Nanobody design against an SbtR-like regulator domain

The target was the transcriptional regulator SbtR-like C-terminal domain-containing protein from Actinomycetes.

Target sequence: MVESGIDAVAEAGPALGGSLPPGEALDRWIQRFAELLGTKRGLASALHSGDPAFAGLPDYFTSRLGPALEALLDAARADGAVRGDVDAEEVLHAITVLCRPVPGRGPEYNRRVVGVFVDGLRTRR

Starting nanobody, numbered sequentially along the chain: QVQLQESGGGLVQPGGSLRLSCIASGRIDDILIMGWFRQVPGKERTFVSGIIVDFDAPYYVNSVKGRFTISRDRAKNTVYLQMNSLKPEDTAVYYCAAADQYEQSIYWGQGTQVTVSS

A model of the two together, with the target as the first chain:
């Protein structure tokens, strides 16, 4: 059975958290999520649509991916790697907004902007 | 320009099963999501199940989890809804829906009646 790309991202959370320092695990996970959204360019826009035809999709993403992000973010905050004043819901929302297609730009542009956002989560040194 | 045609509805007793089919035709290469909605007379159309086409990633409203299974046959451009353990509350007109990746256009079928009654 072929595992979905969404399932792969969800399952990557515990794997990364178990093998990498918390800040790095969070960064890697966010980049994988951004890559997923880049493979289907309309998906990020669909997640922010108010249209009934996309009903259920935001809840699906939150329920499937939210726990992985929350665990990684909690670990990174406890390790002092990221700022304490941002929660998982805010991060998830920000990433899906930043991954919406920009006319004339490819998914590499979105991943770069997500990278800037992730740098902003890091505690200053 | 996507056309959707549902079939498989009917009358069934509580606890029974039905399998709905939805054949997609036309400009289908850019479909992002296909899914099923249902409507009881006098109420708004509500979400039942969807599938993110390229990922084959199914998702469901909580009330049908474990009873309904969405799947698709890529070769036939067909999406199925296997409905098991049917309840009177599942009685509705079931609509197939598809959403376009780029224009966010939404396409609907004509609907198929499902009636669960003793």
């Amino acid at each position: 059975m072929v595992e979905s790309g969404i399932d792969a991202v969800a399952e990557a959370g515990p794997a990364l958290g178990g093998s990498l320092p918390p800040g790095e695990a969070l960064d890697r996970w966010i980049q994988r999520f951004a890559e997923l959204l880049g493979t289907k360019r309309g998906l990020a826009s669909a997640l922010h649509s108010g249209d009934p035809a996309f009903a259920g999709l935001p809840d699906y993403f939150t329920s499937r991916l939210g726990p992985a992000l929350e665990a990684l973010l909690d670990a990174a905050r406890a390790d002092g790697a990221v700022r304490g004043d941002v929660d998982a819901e805010e991060v998830l929302h920000a990433i899906t907004v930043l991954c919406r297609p920009v006319p004339g730009r490819g998914p590499e542009y979105n991943r770069r902007v997500v990278g800037v956002f992730v740098d902003g989560l890091r505690t200053r040194r | 320009q996507v056309q959707l045609q549902e079939s498989g509805g009917g009358l069934v007793q509580p606890g029974g099963s039905l399998r709905l089919s939805c054949i997609a035709s036309g400009r289908i290469d850019d479909i992002l999501i296909m899914g099923w909605f249902r409507q009881v007379p006098g109420k708004e159309r509500t979400f039942v199940s969807g599938i993110i086409v390229d990922f084959d990633a199914p998702y469901y409203v909580n009330s049908v989890k474990g009873r309904f299974t969405i799947s698709r046959d890529r070769a036939k451009n067909t999406v199925y809804l296997q409905m098991n353990s049917l309840k009177p509350e599942d009685t509705a007109v079931y609509y197939c829906a598809a959403a376009d990746q780029y224009e966010q256009s939404i396409y609907w079928g004509q609907g198929t009646q499902v009636t669960v009654s003793s």

All structures and mutation effects described here came from computation, not from experiment.

Step 1. With p.Gln101Glu in CDR3, the nanobody was predicted to bind more tightly than the starting design. Gln101 had simply rested against target Lys40. Glutamate added a salt bridge to that lysine, contact with Gly42 and hydrogen bonds to the backbone of Arg41 and Gly42. A negative charge evidently suited this basic loop, and the mutant became the baseline.

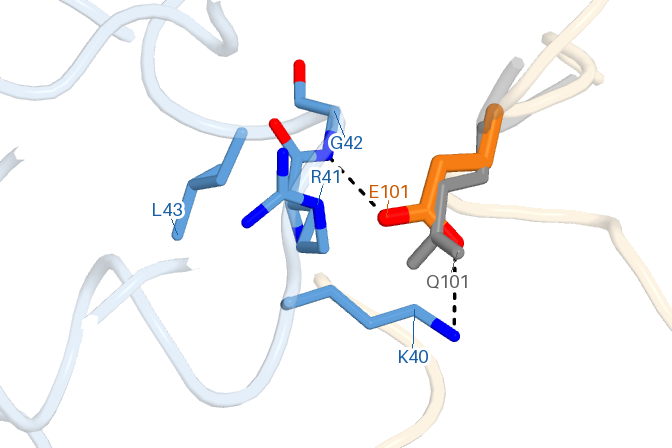
Close-up of p.Gln101Glu, old side chain in gray and new in orange, with target Lys40, Arg41, Gly42 and Leu43 in blue. Throughout, dashed lines are the polar contacts of just the one model drawn; a bond that most other predictions lack is treated as absent in the text.

Step 2. Two CDR2 mutations, p.Phe55His and p.Tyr59Ile, were together predicted to bind far more weakly and were dropped. Phe55 had packed against target Ile6, Leu36, Lys40 and Leu43, and Tyr59 against Gly56, Leu57 and Tyr60. The double mutant could not be docked reliably, and this step could not separate the two effects.

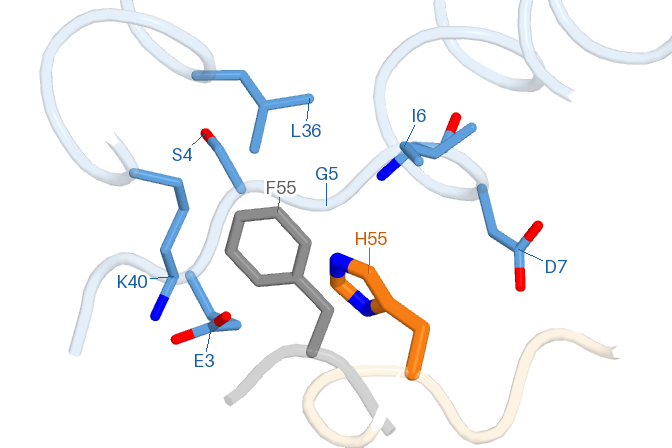
The p.Phe55His site, with nearby target residues including Ile6, Leu36 and Lys40.

Step 3. The CDR3 mutation p.Gln104Leu gave tighter predicted binding and joined the baseline. Glutamine had only grazed target Gly42, Ala46 and Phe54, whereas leucine sat against Ser45, Ala46 and Phe54. A nonpolar side chain probably fitted this largely hydrophobic patch better, even though binder Phe37 lost contact with target Pro52, and binder Ile106 with target Asp51.

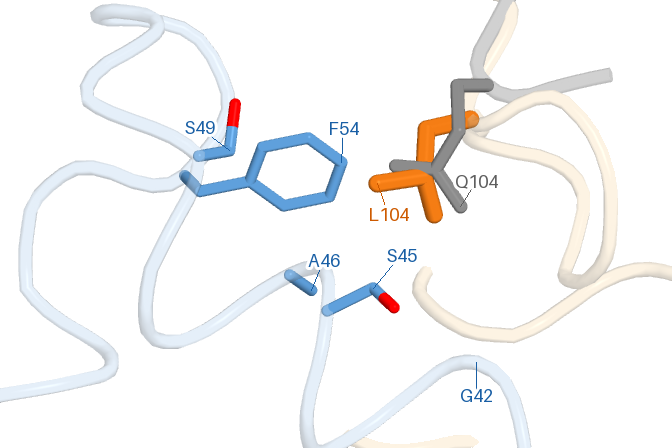
p.Gln104Leu beside target Gly42, Ser45, Ala46, Ser49 and Phe54.

Step 4. Predicted binding was much weaker with p.Ile52Phe in CDR2, so isoleucine stayed. It had nestled against target Leu57 and Phe61, and no credible complex emerged with phenylalanine. Both are hydrophobic, which suggested that the ring was too large or the wrong shape.

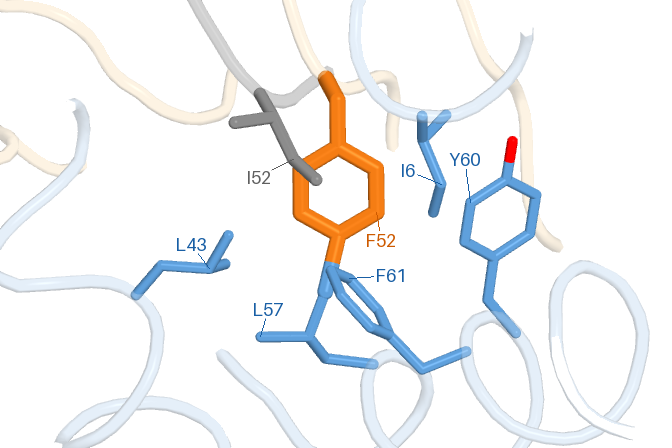
p.Ile52Phe, with target residues including Leu57, Tyr60 and Phe61.

Step 5. The p.Ala99Thr mutant, changed in CDR3, was predicted to bind far more weakly and was set aside. Threonine still touched target Phe54, and binder Tyr102 gained contact with target Arg41. However, binder Leu104 came away from target Ala46, and binder Ile106 from target Phe54. The branched side chain may have pushed its neighbors out of position.

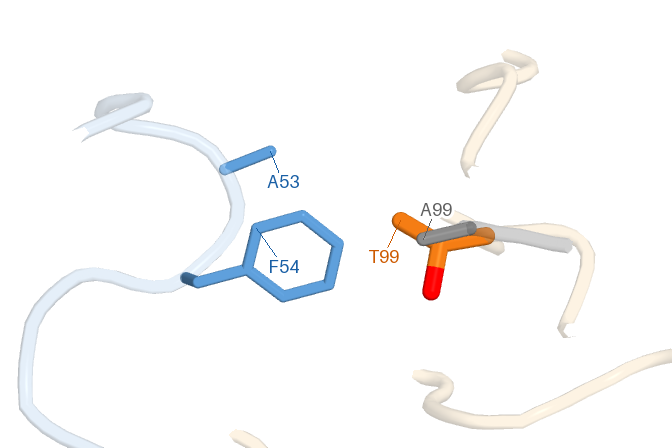
p.Ala99Thr next to target Ala53 and Phe54.

Step 6. Introducing p.Leu104Lys in CDR3 sharply weakened predicted binding, and leucine was retained. Lysine made no lasting contact where leucine had covered target Ser45, Ala46 and Phe54. Binder Ile106 also lost target Phe54, although the contacts given up in step 3 returned. Like the glutamine result, this pointed to a preference for a nonpolar residue here.

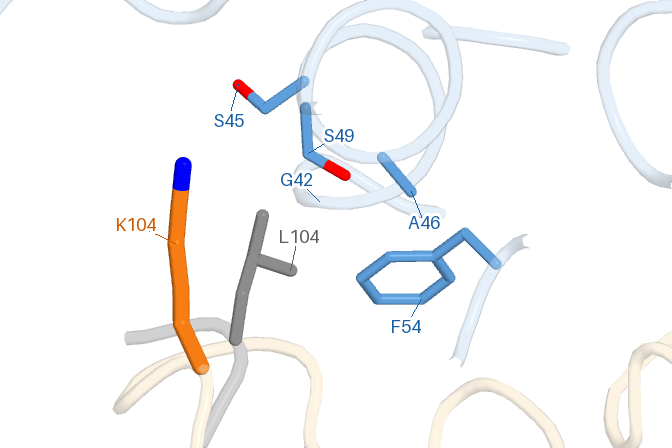
p.Leu104Lys, with target residues including Ser45, Ala46 and Phe54.

Step 7. A nanobody carrying p.Ile106Phe in CDR3 was predicted to bind more weakly, leaving the baseline unchanged. Both side chains lay against target Ala53 and Phe54, so the contacts did not explain the loss. The extra bulk reached no new partner.

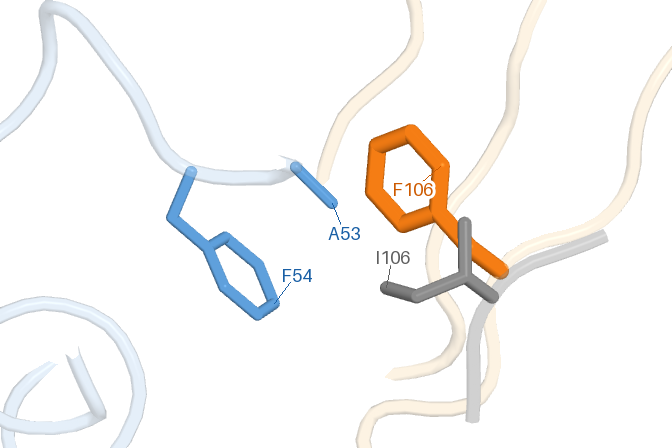
p.Ile106Phe alongside target Ala53 and Phe54.

Step 8. On its own, p.Tyr59Ile in CDR2 was predicted to bind much more weakly and was discarded. The model lost its well-defined binding position, perhaps because isoleucine could not replace a flat ring lying across target Gly56, Leu57 and Tyr60. This mutation could therefore have accounted for step 2, leaving the effect of His55 unknown.

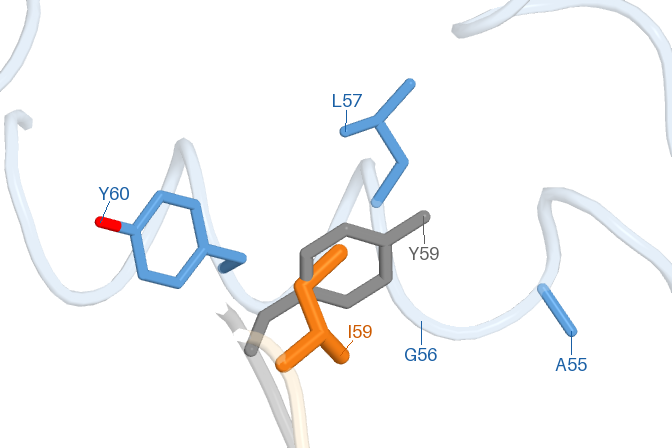
p.Tyr59Ile near target Ala55, Gly56, Leu57 and Tyr60.

Step 9. The CDR3 mutation p.Ala99Pro brought a large fall in predicted binding and was not kept. Alanine had touched target Phe54, while the proline mutant could not be placed with confidence. Proline restricts the backbone and removes an amide hydrogen. Together with threonine, it suggested little tolerance for added bulk or altered geometry here.

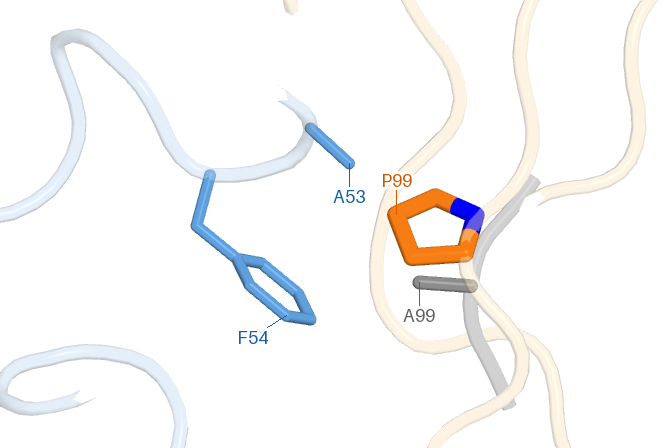
p.Ala99Pro facing target Ala53 and Phe54.

Step 10. With p.Phe55Asn in CDR2, the design was predicted to bind more weakly, so phenylalanine remained. The nanobody adopted a different orientation, with Asn55 against target Tyr60 instead of Ile6, Leu36, Lys40 and Leu43. A small polar amide was presumably a poor anchor among those aliphatic side chains.

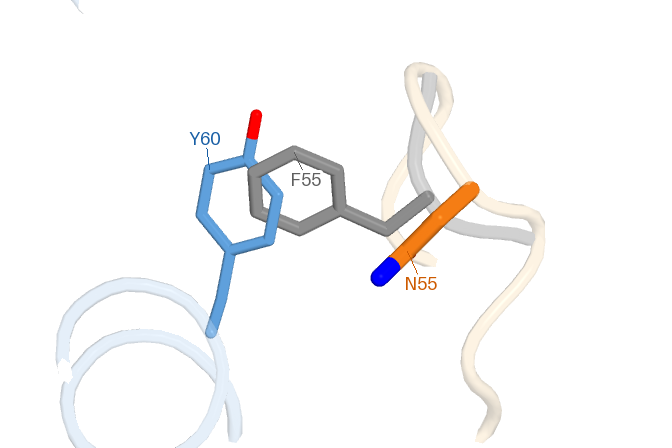
p.Phe55Asn and target Tyr60, with the previous binder overlaid on the new pose.

Step 11. In CDR1, p.Leu32Asp led to far weaker predicted binding and was rejected. Leucine had packed against target Lys40 and Leu43, and the aspartate mutant gave no dependable model of the complex. Despite the nearby positive charge, this position seemed to need hydrophobic contact. Binder Asp54 and Glu101 already paired with that lysine.

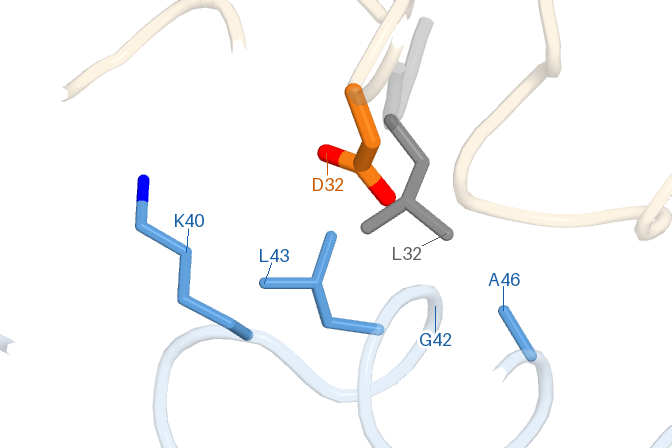
p.Leu32Asp among target Lys40, Gly42, Leu43 and Ala46.

Step 12. The CDR3 double mutant with p.Glu103Thr and p.Ile106Val was predicted to bind more tightly and became the baseline. Neither residue at position 103 held a persistent contact with the target, and valine kept isoleucine's partners, target Ala53 and Phe54. The contacts thus left the gain unexplained, and neither mutation could be credited individually.

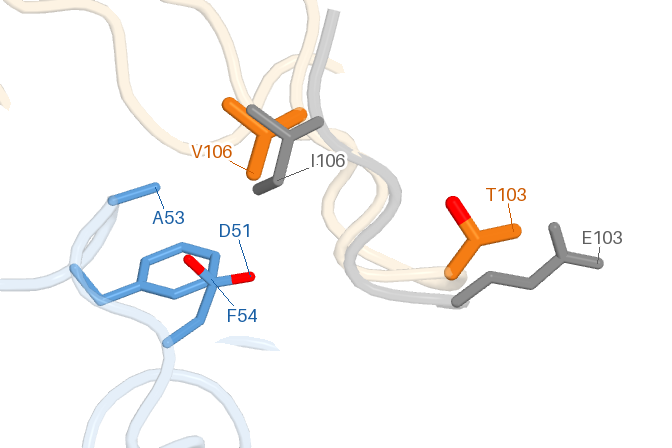
p.Ile106Val and p.Glu103Thr, with target Asp51, Ala53 and Phe54.

Step 13. Predicted binding was about the same with p.Pro58Ala in CDR2, and the baseline kept its proline. Either residue only brushed target Tyr60, consistent with a peripheral position.

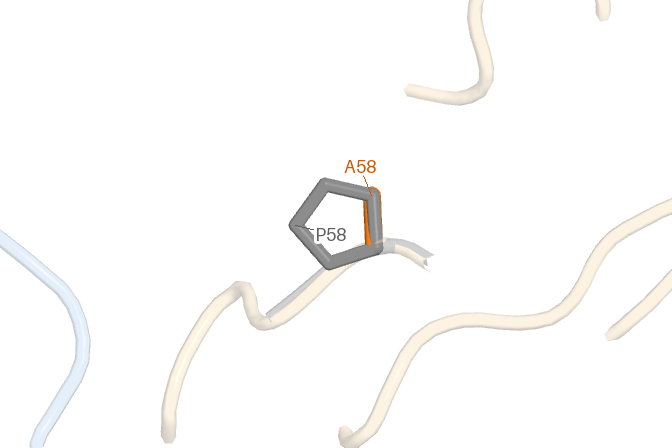
Close-up of p.Pro58Ala, with no target residue near enough to draw.

Step 14. The CDR3 mutation p.Asp100Asn made little difference to predicted binding and was not adopted. Neither side chain engaged the target consistently, so the charge here appeared to matter little.

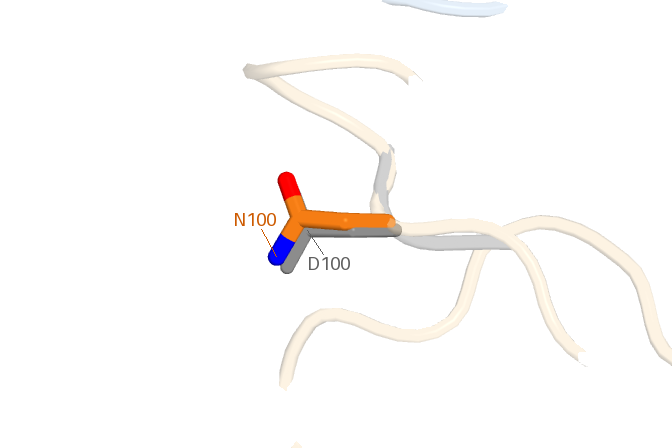
The p.Asp100Asn site, where the target is too distant to appear.

Step 15. Combining p.Ile33Val in CDR1 with p.Ile52Ala in CDR2 gave a design predicted to bind far more weakly, and both were dropped. Ile33 had contacted target Phe54 and Leu57, while Ile52 by now met Leu57, Tyr60 and Phe61. No trustworthy arrangement was found for the mutant. Shortening both side chains may have left a gap around Leu57, though their separate contributions were unknown.

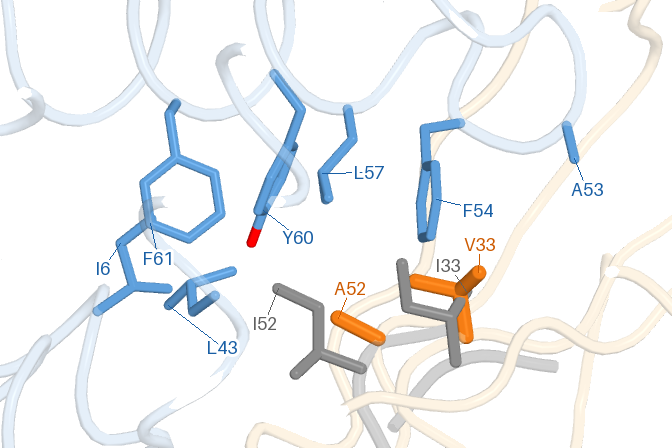
p.Ile52Ala and p.Ile33Val, with target residues including Phe54, Leu57, Tyr60 and Phe61.

The best design was the baseline from step 12, carrying p.Gln101Glu, p.Glu103Thr, p.Gln104Leu and p.Ile106Val. It was predicted to bind far more tightly than the starting nanobody, with a confidently modelled interface.

Final sequence: QVQLQESGGGLVQPGGSLRLSCIASGRIDDILIMGWFRQVPGKERTFVSGIIVDFDAPYYVNSVKGRFTISRDRAKNTVYLQMNSLKPEDTAVYYCAAADEYTLSVYWGQGTQVTVSS

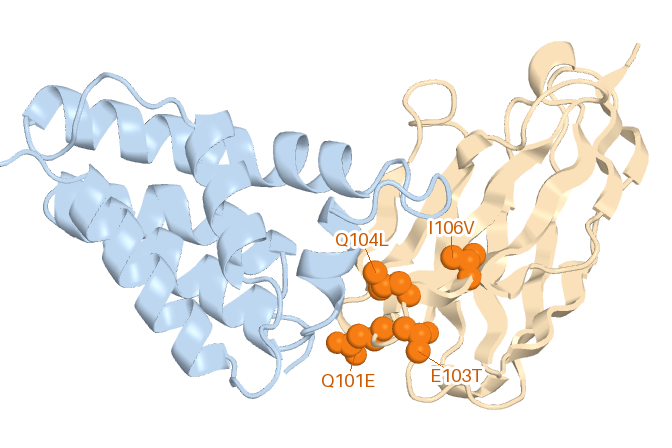
The final complex, with the target in pale blue, the binder in pale orange and the mutated side chains as orange spheres.

Overall, the predictions favored closely fitted hydrophobic packing, with acidic partners for target Lys40. Binder Asp54 and Glu101 supplied the salt bridges, and Glu101 also bonded to the adjacent target backbone. Around target Phe54, the preferred binder residues were a small Ala99, a nonpolar Leu104 and an aliphatic residue at 106, where valine was tested only alongside Thr103. Binder Ile33 and Ile52 covered target Leu57, while aromatic Tyr59 spanned target Gly56, Leu57 and Tyr60. Binder Leu32 and Phe55 provided hydrophobic contact around target Leu43. Framework Phe37 and Phe47 also touched the target but were never varied.

The predictions argued against charge at binder position 32, polar residues at 55 and 104, phenylalanine at 52 or 106, isoleucine at 59, threonine or proline at 99, and shortening 33 and 52 together. Positions 58 and 100 each tolerated the one mutation tried.